# Side chains at the interface of a minibinder and a DUF1486 protein

A tryptophan sits on one strand of the target site, among methionine, leucine and valine side chains, with charged residues, loops and a helix nearby. The target was a DUF1486-containing protein from Alphaproteobacteria, possibly a single domain of it, and the design was a 77-residue minibinder with three helices.

Target sequence: MLPEAEGLFMLKLKSLGIGLVLSVLSVTGAIAEKLAPVDAMAAFYEVADARPFDRETFVSFFSETHTNHDPRPGQTNESSGDIVADFYKSLQDGSSDGRHEITFIEPVGDSKALVRWRYVGTHDGPLFGVPASGNEFDAAGMELWEFDENGKINGLWHVEEIATLLQQITKKP

Starting binder: SEEEKEEANEQLIDLMMDARRAYEEAMMDAYDVYKESGSEDELEELLEAAYLAYADTKYAILAGYEDQPSYEVLLNS

Predicted structure:
């Protein structure tokens, strides 16, 4: 009575073993090709806040170009990691302890991440043409980041409370 | 006067703070719609509309403050 049940059990175990190997290879292959958008954004903000500023690693998150869906005056919808890196570097020049405190990172479909943060720190260097004030700042931002099939950033909508930040660094003691 | 210039620049900053807060609120509202509908196309339409409304508001505010020291930073934000 047991030989037949044992044979079926052995076939199921062999099938599970083969499936586990294939599943491991598939996961490894997927990880090697790209990060999920939410994981990429978590890693991005660790790099963005790290000191000294690692421009090469920062830019490596981006496709060669990306769409800026809300361009500033004089800008086209085409942007690049170097343009974004210039802005983040200017934030670091203005503050030796400035950092993005992440409020949330949420997936949007398979290829986007919605990020909300507070940029907090001390204004101890030049920022937006304002000499160091010693003032503390706390300004929010919200962004929708888009990713291509290689897991690189290829689009962005963003709103940062730049006016709030400007008010905080120009406020009289 | 110098005092009048300072007050105008502070007013410009305050108006722009309100405009950016409204843009942020519109982006949050668009995400709330997306959470209910699951439509990425609808989210993108709402985000584009929010941006255009913000841009209209921004340029209307800035038109009255072209000579203020904060003008260029706020124009580019």
């Amino acid at each position: 009575m047991l030989p037949e049940a044992e044979g079926l059990f052995m076939l199921k175990l062999k099938s599970l073993g083969i499936g586990l190997v294939l599943s491991v290879l598939s996961v490894t292959g997927a990880i090697a090709e790209k990060l999920a958008p939410v994981d990429a954004m978590a890693a991005f903000y660790e790099v963005a806040d790290a000191r000294p500023f690692d421009r090469e690693t920062f830019v490596s998150f981006f496709s060669e170009t990306h769409t800026n869906h809300d361009p500033r005056p004089g800008q086209t919808n085409e942007s690049s990691g170097d343009i974004v890196a210039d802005f983040y570097k200017s934030l670091q020049d203005g503050s030796s302890d400035g950092r993005h405190e992440i409020t949330f990172i949420e997936p949007v479909g398979d290829s986007k991440a919605l990020v909300r943060w507070r940029y907090v720190g001390t204004h101890d260097g030049p920022l937006f043409g304002v000499p160091a004030s010693g003032n503390e700042f706390d300004a929010a931002g919200m962004e929708l980041w888009e990713f291509d099939e290689n897991g690189k950033i290829n689009g962005l909508w963003h709103v940062e409370e730049i006016a709030t930040l400007l008010q905080q660094i120009t406020k009289k003691p | 006067s110098e005092e009048e210039k300072e007050e105008a620049n502070e007013q410009l900053i305050d108006l722009m703070m309100d405009a950016r807060r409204a843009y942020e609120e519109a982006m949050m509202d668009a995400y709330d719609v997306y959470k209910e509908s699951g439509s990425e196309d609808e989210l993108e339409e709402l985000l584009e509309a929010a941006y255009l409304a913000y841009a209209d508001t921004k340029y209307a505010i800035l038109a009255g403050y072209e000579d203020q020291p904060s003008y260029e930073v706020l124009l580019n934000s």

Every structure and binding effect described here is a computed prediction, not a measurement. Each step made substitutions in the template, meaning the best design up to that point, and was compared with it.

## Binder side chains facing the target's helix, loops and strands

According to the structural model, I13T+Y51W left binding essentially unaffected. In the binder's first helix, I13 had rested against target L166 and Q167, and the smaller threonine touched A163 and Q167. In the second helix, W51 lay against target D70 and P71 as the tyrosine had, but without its hydrogen bond to the P71 backbone. That bond appeared dispensable, at least in this pairing. The template stayed as it was.

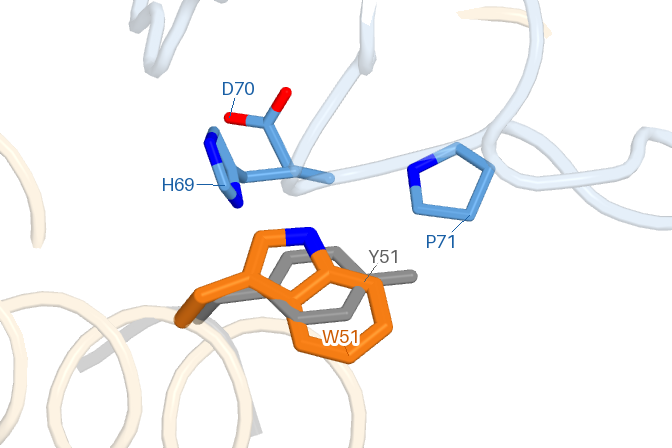
Y51W beside target H69, D70 and P71, with the old side chain in gray, the new one in orange and target residues in blue. Only one of the repeated predictions is pictured each time, with dashes for its possible hydrogen bonds; the text goes by what most predictions agree on, which may be fewer bonds.

The L47I+L74W variant was built from the template and was predicted to be a far weaker binder. Binder L47, in the second helix, had contacted target L144 and W157, while L74, in the third, had contacted A163 and L166. The variant could not be placed reliably on the target, so there were no new contacts to interpret and no way yet to separate the substitutions. Neither was kept.

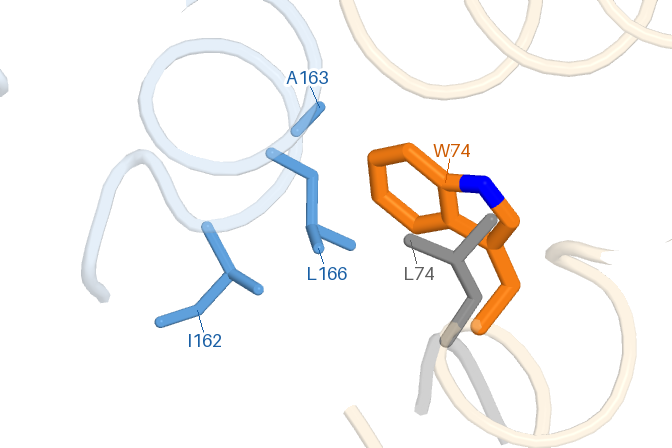
L74W with target I162, A163 and L166.

Against the template, Y34I was predicted to give a poorer binder. The tyrosine, in the first helix, had leaned on target V108 and hydrogen-bonded to the backbone of G109. Isoleucine only grazed V108, and binder L43, E44 and L47 also lost contacts. A short, nonpolar side chain probably could not secure this end of the interface as the long tyrosine did. Y34 was retained.

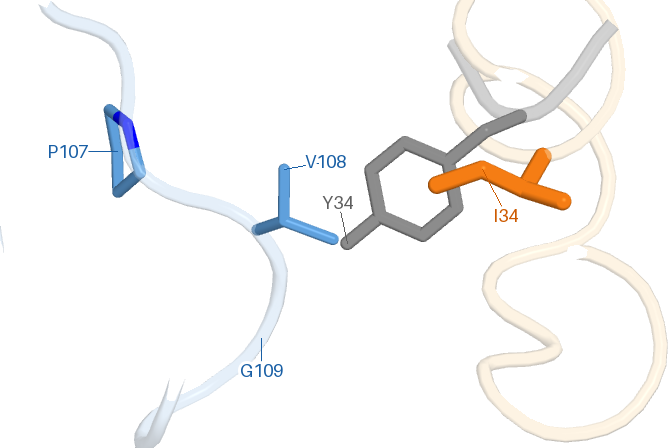
Y34I next to target P107, V108 and G109.

When L47I was modeled alone, the complex was about as stable as before. Isoleucine met the same target residues as leucine, L144 and W157, so this hydrophobic patch seemed to accept either shape. That pointed to L74W as the likely cause of the large loss in the earlier pair. The template did not change.

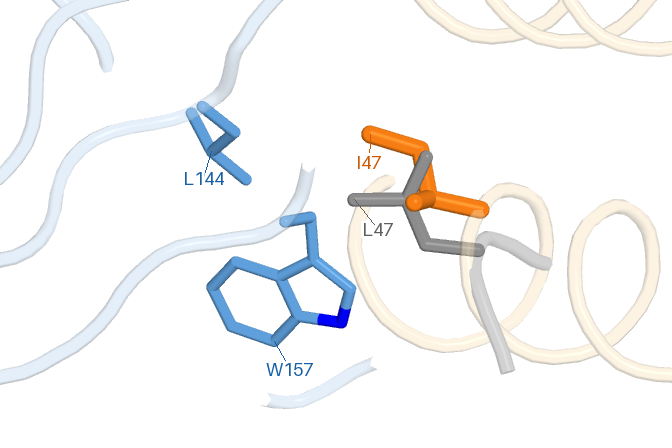
L47I against target L144 and W157.

Within the binder, L74Y greatly decreased the predicted affinity for the target. The tyrosine still touched target A163 and L166, but binder I13 lost its contact with L166, R20 its packing against E160, and V73 its contact with F128. The ring was probably too large for the leucine's place and disturbed the fit around it. The substitution was discarded.

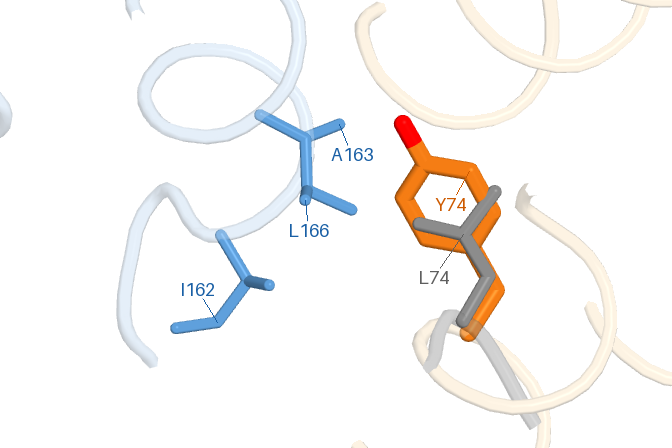
L74Y with target I162, A163 and L166.

With L47W+S77V in the binder, the complex was expected to be less stable. W47 reached beyond target L144 and W157 to L114, M142 and E143, while binder M27 lost its contact with M142. At the binder's C-terminus, valine touched target I162 just as serine had. The tryptophan may have crowded its neighbor, although neither substitution was tested alone. Wider contact did not mean a better design, and both were dropped.

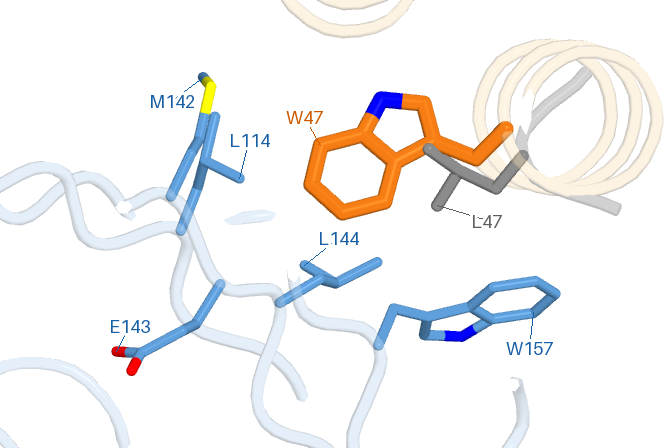
L47W among target L114, M142, E143, L144 and W157.

The structural model indicated that M17H+Y34H decreased binding. In the first helix, M17 had lain against target A163, T164 and Q167. Histidine gave up A163, kept the others and hydrogen-bonded to T164. H34 still touched target V108 but made no bond to the G109 backbone. Y34I had lost the same bond, which suggested that it mattered, but H17 could also have contributed. The template stood.

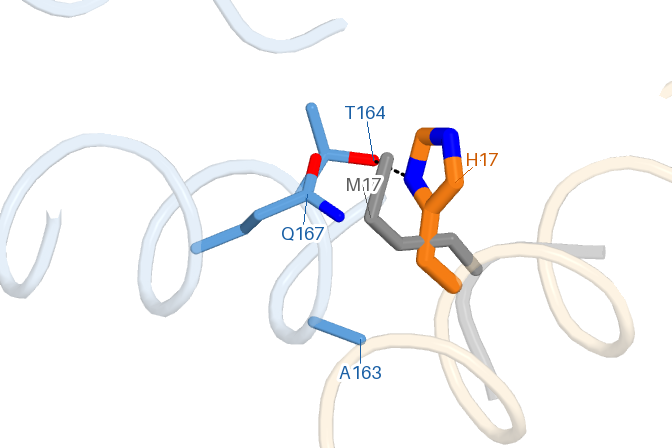
M17H facing target A163, T164 and Q167.

The E44A+S70D variant was computed to be neither stronger nor weaker than the template. Binder E44, in the second helix, had formed a salt bridge with target K112 and touched W157, but also sat near the like-charged E146. Alanine removed both the attraction and the repulsion, which may have offset each other, and scarcely reached W157. In the third helix, binder D70 settled against target L166, which serine had only brushed. Neither was carried forward.

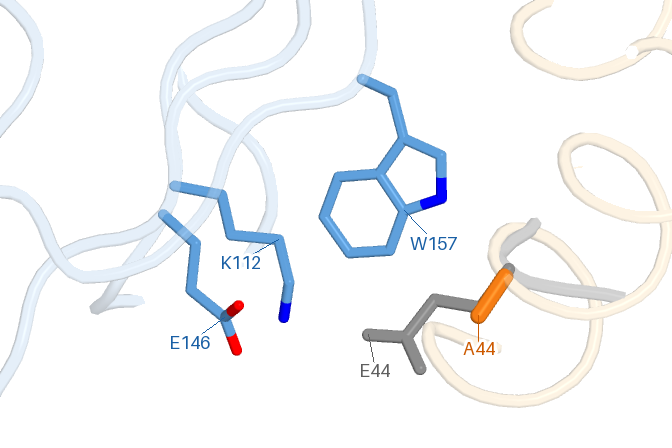
E44A near target K112, E146 and W157.

L74R was predicted to leave the design a far poorer binder. The arginine kept no consistent contact with the target, and the binder adopted a different pose. A long, charged side chain was presumably ill suited to the nonpolar surface of target A163 and L166. Every replacement tried here was larger than leucine, and each variant fared much worse. L74 remained.

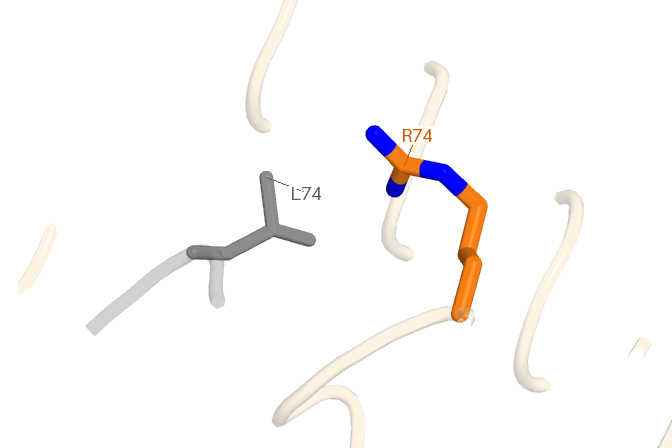
L74R, with the earlier binder superimposed on the variant's pose and no target residue near enough to draw.

## Along the binder's first helix

When M17S+E24H was modeled, the complex was stabilized. S17 stayed against target A163, gave up Q167 and hydrogen-bonded to T164. Binder E24 had formed a salt bridge with target R116 while lying close to the like-charged E161. H24 hydrogen-bonded to both and also packed against A140, G141, M142 and V159. Nearby, binder D14 gained a hydrogen bond to target Q167, R20 a salt bridge with E160, and R21 a contact with E161.

Histidine can both donate and accept hydrogen bonds, which plausibly suited a position between opposite charges, and its ring offered a flat surface to the strands. The gain could not be assigned to either substitution alone. This variant became the template.

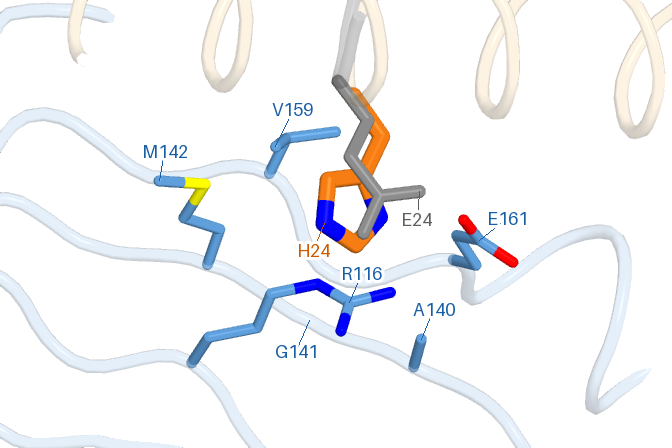
E24H among target R116, A140, G141, M142, V159 and E161.

R20Q further increased the binder's predicted affinity. The arginine had formed salt bridges with target D70 and E160, hydrogen-bonded to the E160 backbone and touched V159 and E161. Glutamine kept the E161 contact and instead hydrogen-bonded to the backbone of I162 and A163, at the start of the target's helix. Backbone groups at a helix end often lack partners, and a neutral amide may have satisfied them well enough to outweigh the lost salt bridges. R20Q joined M17S and E24H in the template.

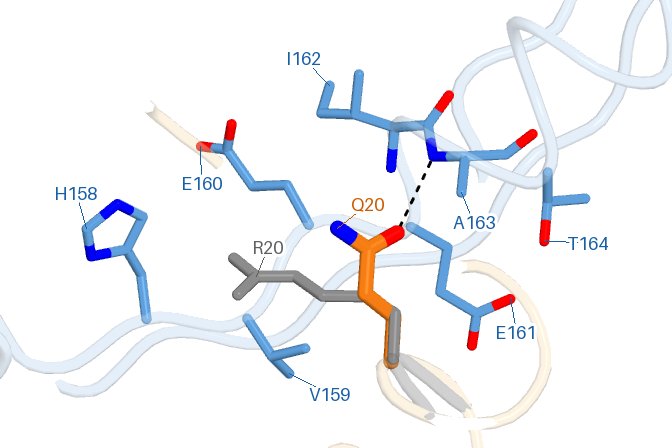
R20Q alongside the target segment from H158 to T164.

With M28Q added, the complex was expected to be about as stable as before. The methionine had packed against target R116 and M142. Glutamine kept M142 and hydrogen-bonded to R116, apparently an even trade at a position bordered by both charged and nonpolar groups. M28 stayed in the template.

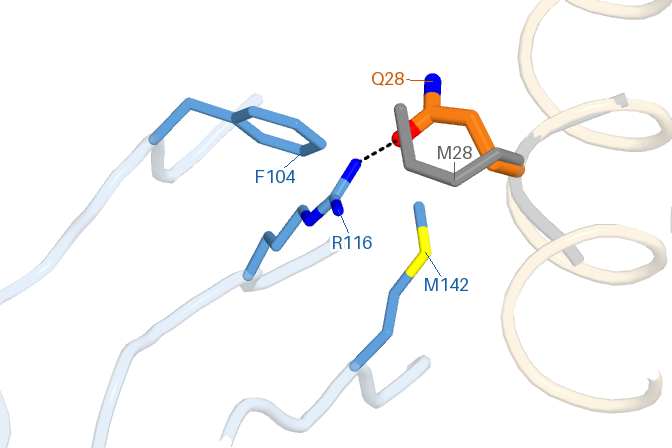
M28Q with target F104, R116 and M142.

In the structural model, N9D had no appreciable effect on binding. Neither asparagine nor aspartate at this early position in the first helix made a lasting contact with the target, so the added charge probably had little to act on. It was not adopted.

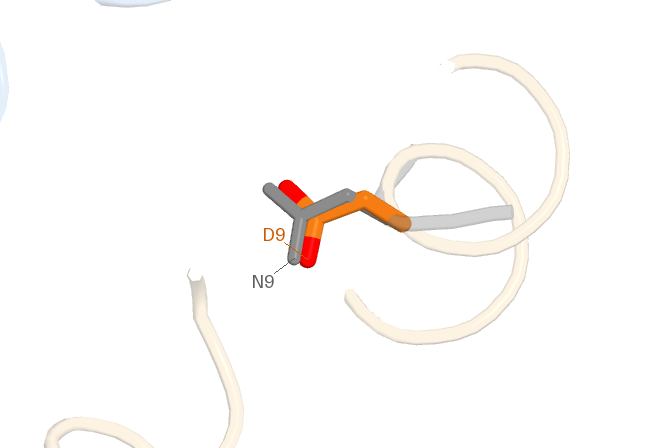
N9D, with no target residue near enough to draw.

## The binder's third and second helices

The L75P variant, built from the template, was predicted to be the weaker binder. L75, in the third helix, had made only glancing contact with target R72. Proline touched target F128 and I162, but binder V73 lost F128, Y59 lost P73 and E44 lost W157. Proline lacks the backbone hydrogen needed for helical bonding and may have distorted this segment. The leucine was kept.

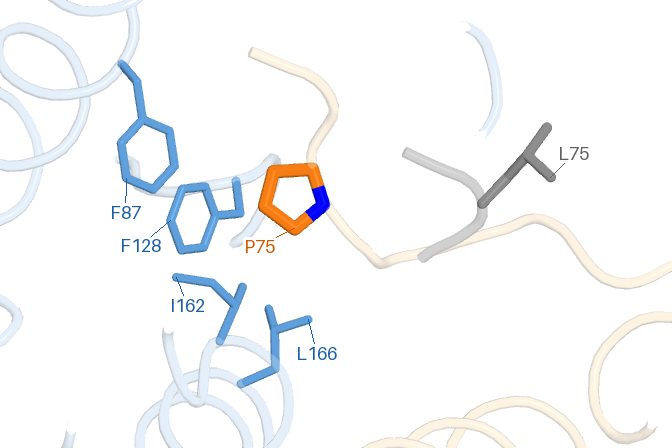
L75P near target F87, F128, I162 and L166, with the earlier binder superimposed on the variant's pose.

Against the template, E44D+Y51F was predicted to leave binding much the same. Binder D44 preserved the salt bridge with target K112, but no longer touched W157 and lay near the like-charged E146. F51 stayed against target D70 and P71, without a hydroxyl to bond to the P71 backbone. The pair was tolerated but not taken up.

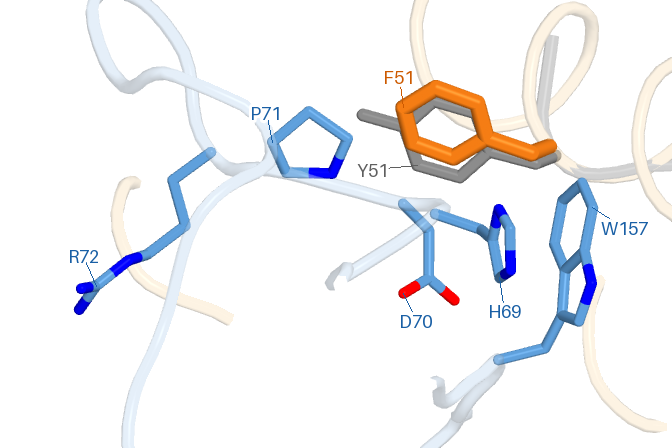
Y51F with target H69, D70, P71, R72 and W157.

When Y51F was modeled alone, the stability of the complex was again largely unaffected. The ring kept its contacts with target D70 and P71 and lost the hydrogen bond. Together with the tryptophan variant, this suggested that the loop needed no polar bond from this position as long as an aromatic ring covered it. The template was unchanged.

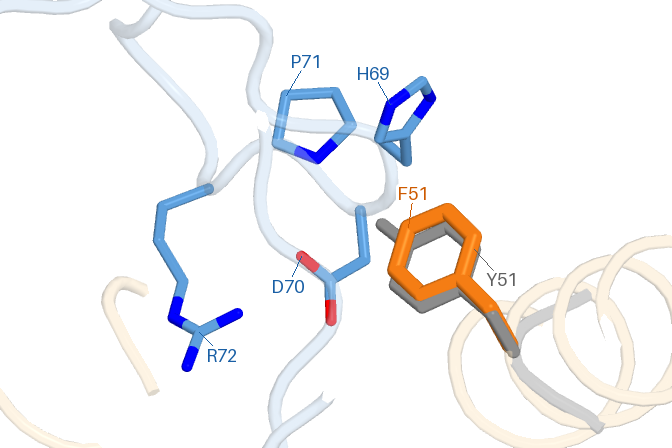
Y51F beside target H69, D70, P71 and R72.

## The whole interface

The best design carried M17S+R20Q+E24H. It was predicted to bind far better than the starting design, and its interface was modeled with confidence.

Final binder: SEEEKEEANEQLIDLMSDAQRAYHEAMMDAYDVYKESGSEDELEELLEAAYLAYADTKYAILAGYEDQPSYEVLLNS

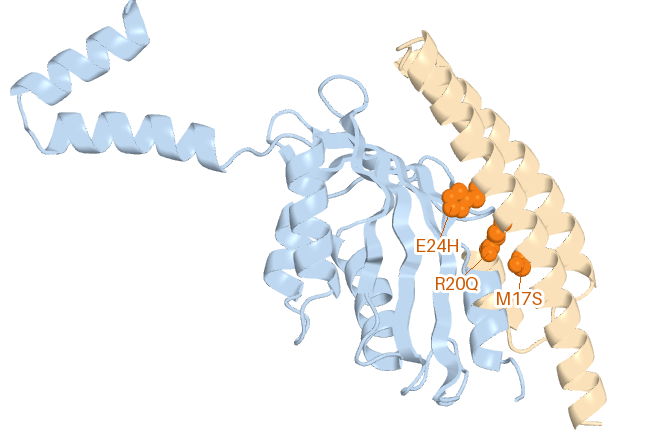
The final complex, with the target in pale blue, the binder in pale orange and side chains that differ from the start as orange spheres.

The predictions favored polar side chains matched to their partners in the middle of the binder's first helix. Glutamine at 20 bonded to the backbone of target I162 and A163 and was preferred to arginine. Serine at 17, facing target T164, and histidine at 24, between target R116 and E161, were favored as a pair.

At the ends of the interface, the models favored leucine at binder position 74, against target A163 and L166, and tyrosine at 34, reaching target V108 and the G109 backbone. Between them, leucine or isoleucine at 47 suited target L144 and W157, and an aromatic ring at 51 suited D70 and P71. Binder M27 and Y31 also covered the target's strands but were never varied, while positions 9, 28 and 44 appeared tolerant of the changes tried.

The predictions argued most strongly against bulky or charged side chains at binder position 74. They also disfavored proline at 75, shorter side chains at 34 and, less certainly, tryptophan at 47.